# Side-chain replacements in a nanobody against a Moritella DUF3316 protein

The nanobody covered a largely helical surface of a DUF3316 domain-containing protein from Moritella. This surface was mostly polar: glutamates at one end gave way to a glutamine-rich stretch, followed by adjacent leucines and a lysine.

Target sequence: MKTLILVTALTLSFQSLASPVREISSNTEIYIGITESRAEAYEQGVNTLQQLKLLTGNQAYKKLNLVNVSTVRNSVRVNDGRVYVDEFADADGSLKYQAKVKLSYSYKESGSNR

Starting binder: QVQLVESGGGMVQPGGSLRLSCAASGFKFLFYLMSWVRRAPGKGPEWVSYILFDGDGPIYADSVKGRFTISRDNAKNTLYLQMNSLKPEDTALYYCARLRPKSGREFDYWGQGTQVTVSS

Co-folded model of the target and the binder:
């Protein structure tokens, strides 16, 4: 479950030389390729989500293209996600399907310094 | 039918190089994380490396990091392992494996393997 101990640890770390480390949760969307069928789009999306959930640390930081300057890179984790499939028509009237993954991820944010 | 056929093994002296290939068929290769797993004589399976569906994010076991390079060619449905600076400890049967979609740590298909033997 959620760890309230980190809030307590933040209080105790006011007695140290370094700022408390906070854990931040955020969300992002990852767009995947376009397919000719809805079933293929869901299949690709689910397979992609499961692969993303294997990433941790620097690998997750890179794949999620995080630009947060306060991010501890090796603390990045993928938590959960959901696959969505959008249907759209091309100019010639043919239907296409695009999978996307909405991910929850977390990382530790270092203080401003000192 | 899902098929994974490894090739490129052989005998080589320590310090040598080999390139393994794995031809995949019977499934949508582009959708899957692929891995190399090896089994040394008298030992259980040891994970070597994996690579995401799009060729990004290669990860290696510590024992091979810096010496081995995993890659994939999605147009040719082929997985590769470039092995440099080979050591006798790398002697093993090398398998190409497909990650099971729902498990995250289980492989549902692998081939017959290709033997790599490193000895002086």
């Amino acid at each position: 479950m959620k760890t309230l101990i980190l809030v307590t640890a933040l209080t105790l770390s006011f007695q140290s030389l370094a700022s408390p480390v906070r854990e931040i949760s955020s969300n992002t969307e990852i767009y995947i390729g376009i397919t000719e069928s809805r079933a293929e789009a869901y299949e690709q999306g689910v397979n992609t989500l499961q692969q993303l959930k294997l990433l941790t640390g620097n690998q997750a930081y890179k794949k999620l293209n995080l630009v947060n300057v306060s991010t501890v890179r090796n603390s990045v984790r993928v938590n959960d996600g959901r696959v969505y499939v959008d249907e759209f028509a091309d100019a010639d009237g043919s239907l296409k399907y695009q999978a996307k993954v909405k991910l929850s991820y977390s990382y530790k944010e270092s203080g401003s310094n000192r | 039918q899902v098929q994974l056929v490894e090739s490129g093994g052989g005998m080589v002296q320590p310090g040598g190089s080999l390139r393994l290939s794995c031809a995949a068929s019977g499934f949508k290769f582009l959708f899957y994380l692929m891995s190399w797993v090896r089994r040394a004589p008298g030992k259980g399976p040891e994970w070597v490396s994996y690579i995401l569906f799009d060729g990004d994010g290669p990860i290696y076991a510590d024992s091979v990091k810096g010496r081995f390079t995993i890659s994939r060619d999605n147009a040719k449905n082929t997985l590769y392992l470039q092995m440099n600076s080979l050591k006798p400890e790398d002697t093993a049967l090398y398998y190409c494996a497909r990650l099971r979609p729902k498990s995250g740590r289980e492989f549902d298909y692998w081939g017959q393997g290709t033997q790599v033997t490193v000895s002086s």

Numbering is sequential along each chain and follows no antibody scheme. All structures and outcomes were computed, and none was measured in a laboratory. Each design was built on, and compared with, the best so far, termed the template.

## Y32Q and P101R

The Y32Q/P101R variant was predicted to engage the target far less strongly than the starting template. Y32 in CDR1 had grazed target E43, N47 and Q51, while P101 in CDR3 had rested against N47. The variant could not be placed reliably, so its contacts offered no explanation.

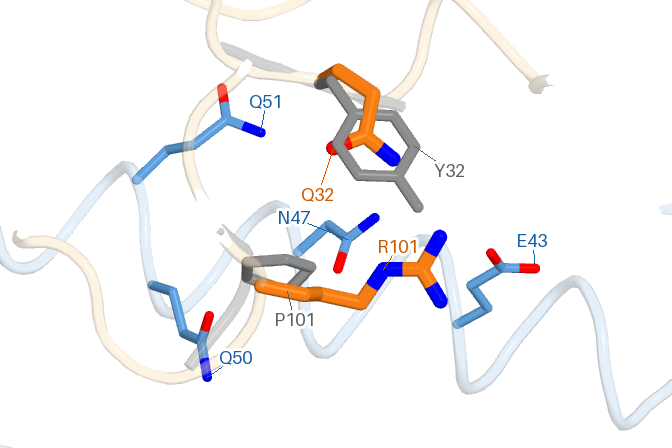
Y32Q and P101R laid onto the template pose near target E43, N47, Q50 and Q51, with old side chains gray, new ones orange and target residues blue. Only one of the repeated predictions is pictured each time, with dashes for its possible hydrogen bonds; only those that persist from model to model count as bonds in the text.

## F53S

With F53S in place, predicted binding rose. In CDR2, phenylalanine had lain against target T48 and Q51. Serine kept the backbone hydrogen bond to Q51 and added a side-chain bond, while binder Y32 settled against target N47. A small hydroxyl group probably suited the glutamine amide better than a bulky ring. This design became the template.

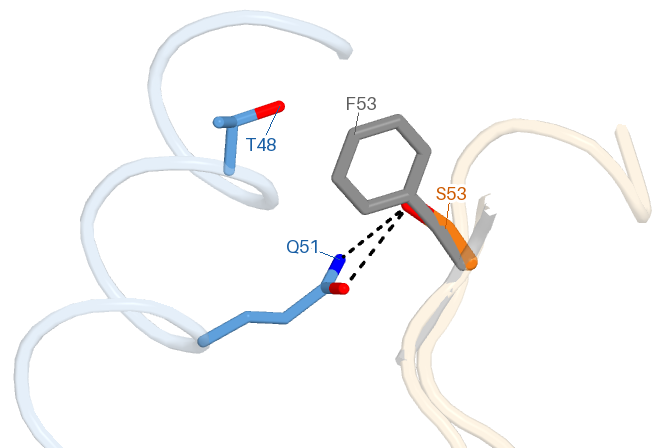
F53S beside target T48 and Q51.

## I59N and S103G

I59N with S103G gave a better predicted binder. In CDR2, isoleucine's packing against target Q59 became a hydrogen bond from asparagine. In CDR3, where serine had lacked a steady contact, G103 and neighboring G104 formed backbone hydrogen bonds to target Q50. Binder Y32 also reached target E43. Either amide pairing or a more flexible loop may have helped, and both replacements were retained.

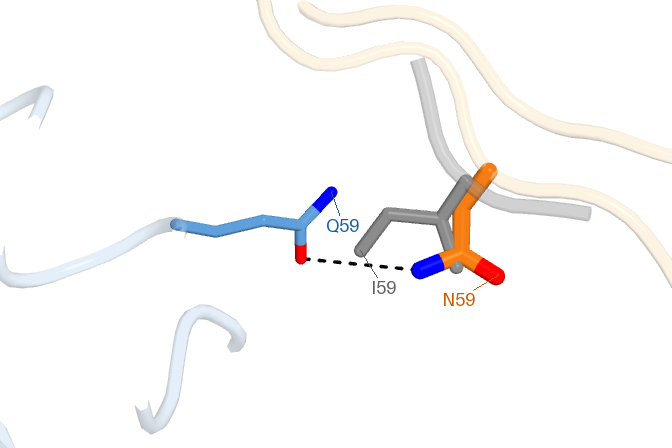
I59N beside target Q59.

## P58T and R100S

The P58T/R100S variant was computed to engage the target more strongly than the template. Proline in CDR2 had only brushed target Q59, whereas threonine made a backbone hydrogen bond to it, perhaps using the amide hydrogen that proline lacks. CDR3 position 100 stayed marginal to target Q50.

Elsewhere, binder D56 gained a backbone hydrogen bond to target K63, binder L99 met target Q51 and L54, and binder L52 left Q51. The replacements were carried forward together, their separate effects unknown.

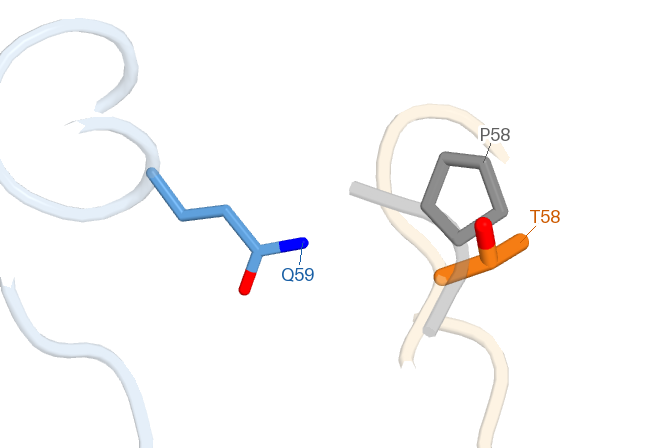
P58T beside target Q59.

## K28I and R105K

With K28I and R105K in place, modelled binding stayed about level. Isoleucine in CDR1 still touched target E40 but gave up lysine's salt bridge, and lysine in CDR3 lay against target L54 as arginine had. The salt bridge seemed dispensable in this pairing. The template was unchanged.

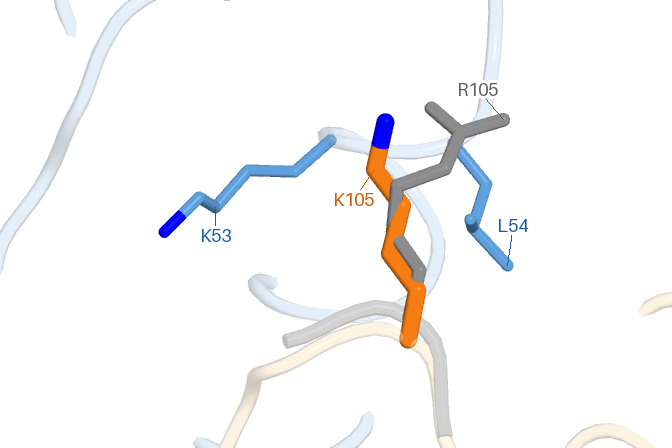
R105K beside target K53 and L54.

## Y32W and Y50R

Y32W with Y50R made a far worse predicted binder. Tryptophan kept tyrosine's packing on target N47 but lost its hydrogen bond to E43. CDR2 position 50 still only skirted target L54, L55 and Q59.

Binder N59 regained a lapsed hydrogen bond to target Q59, but binder L99 left target Q50, and binder D56 lost its bonds to target K63. The missing hydroxyl, or a new positive charge near that lysine, could have been responsible.

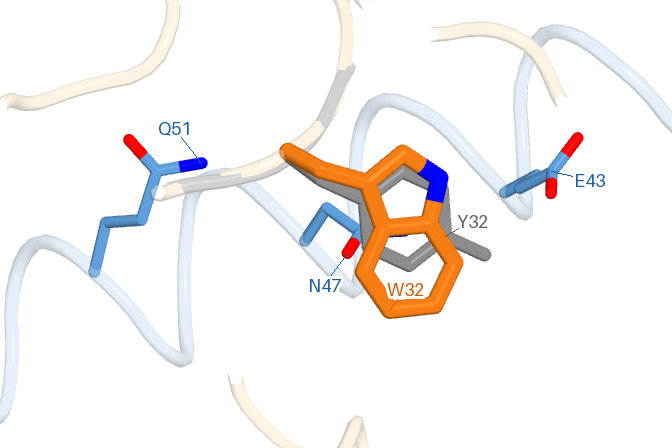
Y32W beside target E43, N47 and Q51.

## L99F and G103L

The L99F/G103L variant was predicted to bind about as strongly as the template. In CDR3, phenylalanine preserved leucine's contacts with target Q50 and L54 but not Q51. Position 103, by then only grazing Q50, had no steady partner as leucine. New packing of binder P101 against target V46 and N47 may have compensated. Neither replacement was kept.

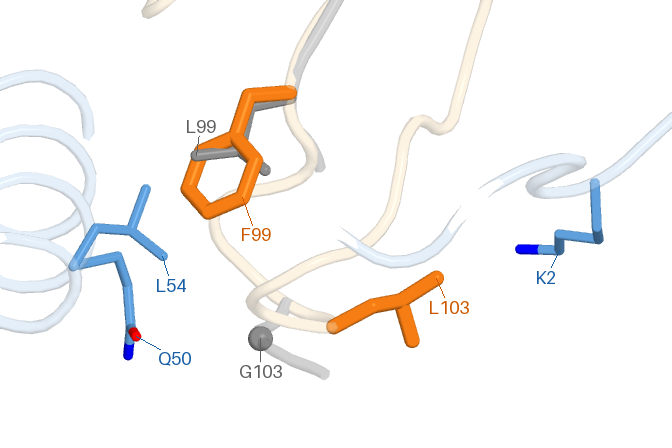
L99F and G103L near target K2, Q50 and L54, with the template laid onto the new pose.

## Y32S

With Y32S in place, predicted binding fell sharply. Tyrosine had hydrogen-bonded to target E43 while lying against N47, and the serine variant yielded no dependable pose. This lone replacement suggested that a hydroxyl was not enough without the ring's reach and packing surface.

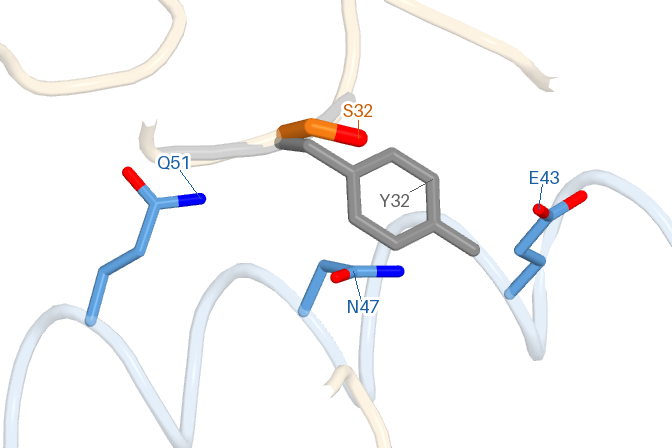
Y32S laid onto the template pose near target E43, N47 and Q51.

## K28S and R105Q

K28S with R105Q produced a far worse binder in the model. Serine lost lysine's hold on target E40, although glutamine preserved arginine's packing on target L54. Binder F31 also slipped from target E40 and E43, and binder D56 lost its backbone bond to target K63. Since isoleucine had been tolerated at position 28, size may have mattered there more than charge, though a cost from neutralizing position 105 could not be excluded.

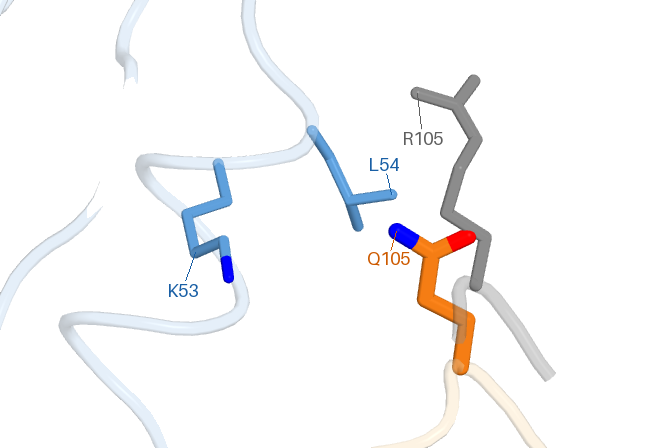
R105Q beside target K53 and L54.

## Y50L and L52V

The Y50L/L52V variant was predicted to bind far less strongly than the template. Binder L52 had nestled against target L55 and K63, while binder Y50 had been peripheral. Shrinking both CDR2 side chains may have undermined that packing, but no trustworthy pose emerged to show it.

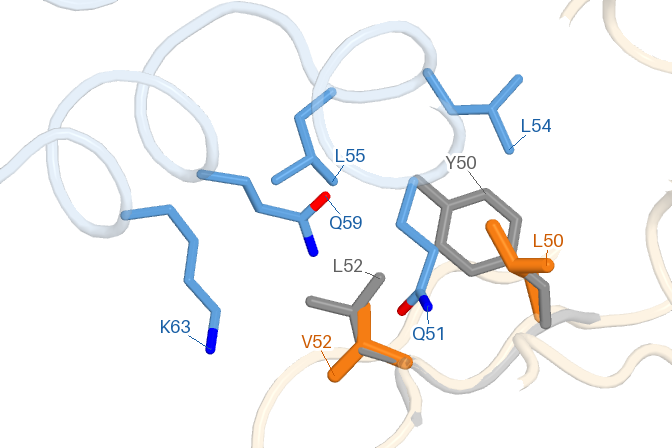
Y50L and L52V laid onto the template pose near target Q51, L54, L55, Q59 and K63.

## S53Y

With S53Y in place, computed binding fell. Tyrosine kept the backbone bond to target Q51 but traded serine's side-chain hydrogen bond for packing on T48 and Q51, much like the original phenylalanine. Binder L99 lost contact with target Q50, Q51 and L54, suggesting that a ring here disturbed the seating of CDR3.

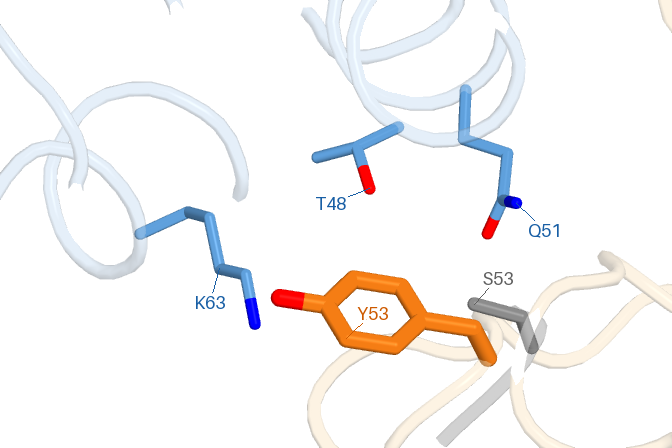
S53Y beside target T48, Q51 and K63.

## F31L and D56E

F31L with D56E gave a worse predicted binder. In CDR1, leucine retained phenylalanine's contacts with target E43, Q44 and Q51 but missed E40, against which binder K28 also stopped packing. In CDR2, glutamate lost aspartate's salt bridge and backbone bond to target K63 despite its equal charge. Altered reach at either position could explain the decline.

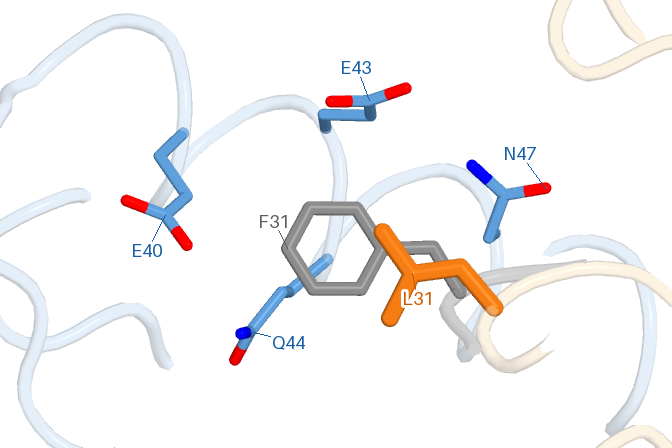
F31L beside target E40, E43, Q44 and N47.

## S53T and R105N

The S53T/R105N variant was expected to engage the target much less strongly than the template. Serine had hydrogen-bonded to target Q51 and arginine had lain on target L54, but the variant's placement was uncertain. Threonine's extra methyl group and asparagine's shortness were both plausible causes.

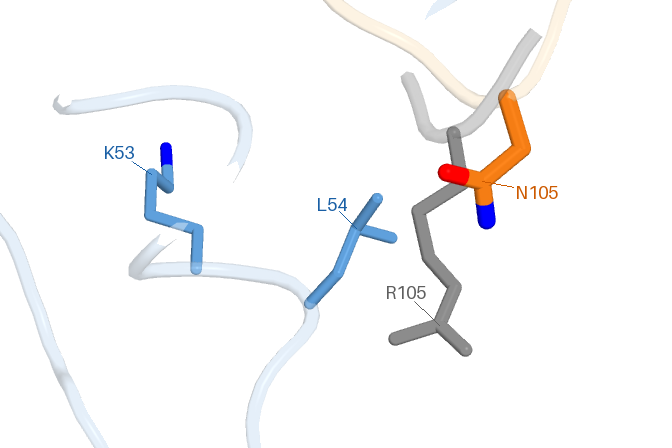
R105N beside target K53 and L54.

## F31Y and G57S

With F31Y and G57S in place, predicted binding held roughly level. Tyrosine kept phenylalanine's contacts and added a hydrogen bond to target E40. In CDR2, serine brushed target L55 and Q59, where glycine had brushed Q59.

Binder Y50 bonded to the backbone of target L54 and binder L52 met target Q51, but binder K28 stopped packing on target E40 and binder D56 released target K63. Gains and losses apparently balanced, and the template stood.

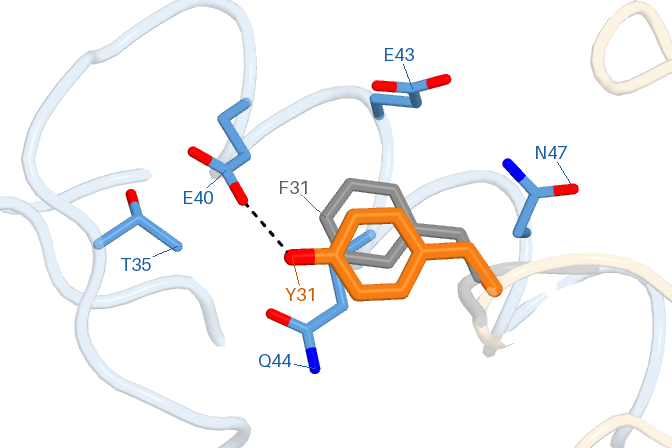
F31Y beside target T35, E40, E43, Q44 and N47.

## L52Y and S53Q

L52Y with S53Q made a far worse modelled binder. Leucine had contacted target L55 and K63, and serine had bonded to target Q51. Enlarging both neighbors may have crowded CDR2, although no reliable pose was obtained to confirm this.

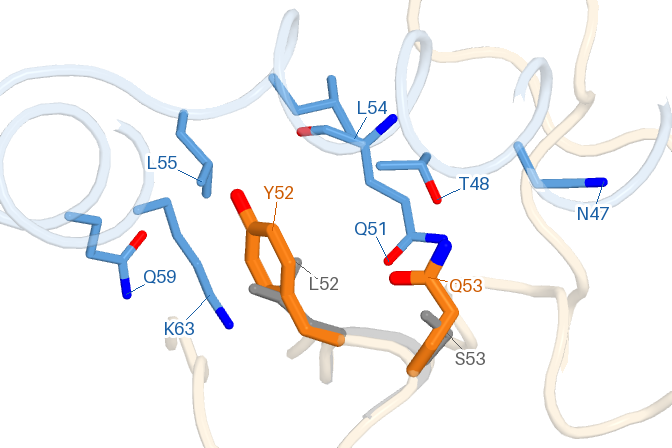
L52Y and S53Q laid onto the template pose near target T48, Q51, L55 and K63.

## D54Y and L99I

The D54Y/L99I variant was predicted to bind far more weakly than the template. D54Y removed a CDR2 carboxylate that had paired with target K63, and L99I shifted the branch point of a side chain lying on target Q50, Q51 and L54. The new contacts could not be resolved, nor either replacement singled out.

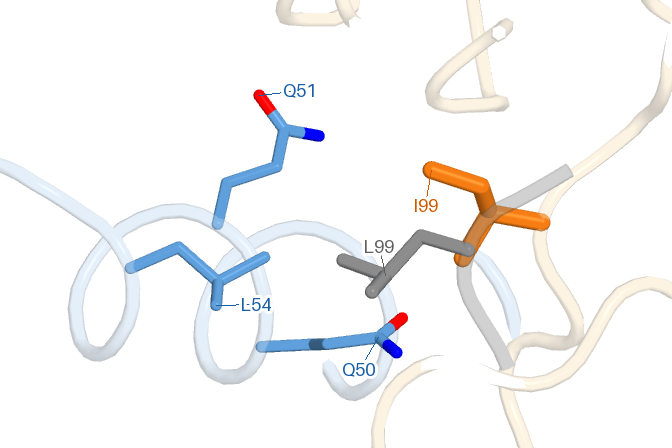
L99I beside target Q50, Q51 and L54.

## L52I

With L52I in place, computed binding stayed about level. Isoleucine remained on target L55 and exchanged K63 for Q51. Binder Y50 gained a hydrogen bond to the backbone of target L54, while binder D56 lost its backbone bond to K63 and binder L99 left target Q50 and Q51. An aliphatic residue of equal size seemed acceptable, but it was not adopted.

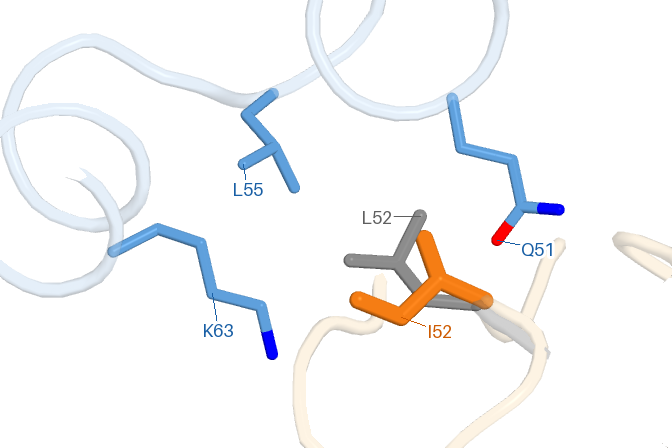
L52I near target Q51, L55 and K63, with the template laid onto the new pose.

## L52F and P101L

L52F with P101L gave a worse predicted binder. Phenylalanine added target Q51 to leucine's contacts with L55 and K63. Binder L101 pressed against target V46 and N47, which proline had only grazed. These added contacts did not explain the decline.

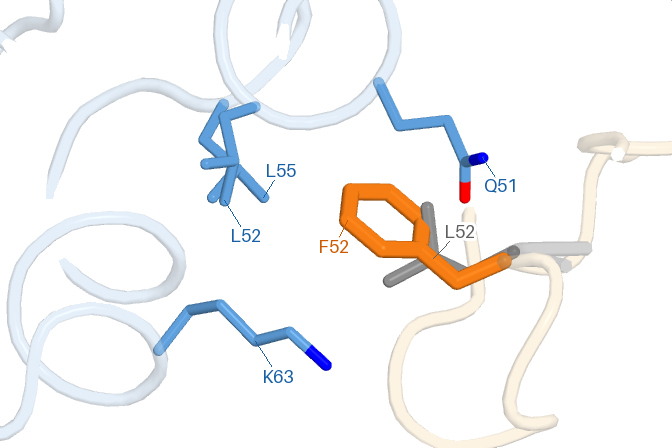
Binder L52F beside the target's Q51, L52, L55 and K63.

## The final design and the target's preferences

The best design carried F53S, P58T, I59N, R100S and S103G. It was predicted to bind far better than the start, with moderate confidence in its interface.

Final binder: QVQLVESGGGMVQPGGSLRLSCAASGFKFLFYLMSWVRRAPGKGPEWVSYILSDGDGTNYADSVKGRFTISRDNAKNTLYLQMNSLKPEDTALYYCARLSPKGGREFDYWGQGTQVTVSS

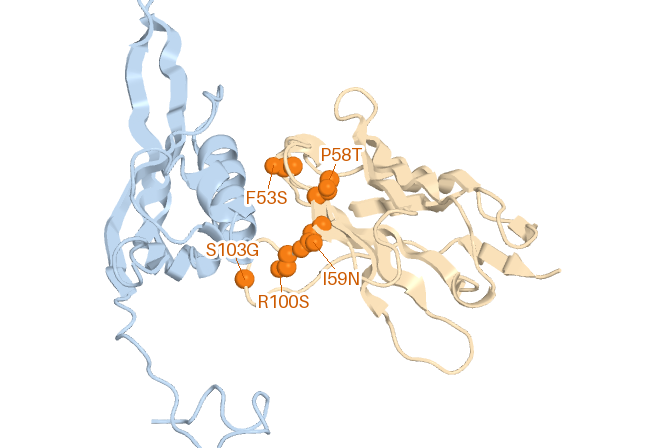
The final complex, with the target pale blue, the binder pale orange and side chains that differ from the start as orange spheres.

In CDR1, the predictions favored phenylalanine or tyrosine at position 31 over target E40, E43 and Q44, and tyrosine at 32 across E43 and N47. Position 28 appeared to need enough bulk to reach target E40, as lysine or isoleucine did. Binder L33 lay on target Q51 but was never varied.

In CDR2, they favored leucine or isoleucine at 52 against target L55, a small hydrogen-bonding serine at 53 for target Q51, and aspartates at 54 and 56 for target K63. Threonine at 58 offered its backbone to target Q59. In CDR3, they favored leucine or phenylalanine at 99 and a long basic side chain at 105, both against target L54. Binder T58, N59, S100 and G103 were supported only as members of pairs.

The predictions argued most directly against serine at 32 and an aromatic ring at 53. Paired replacements counted, less conclusively, against shortening 28 or 105, resizing 52, placing isoleucine at 99, or replacing binder Y50, P101 or either aspartate.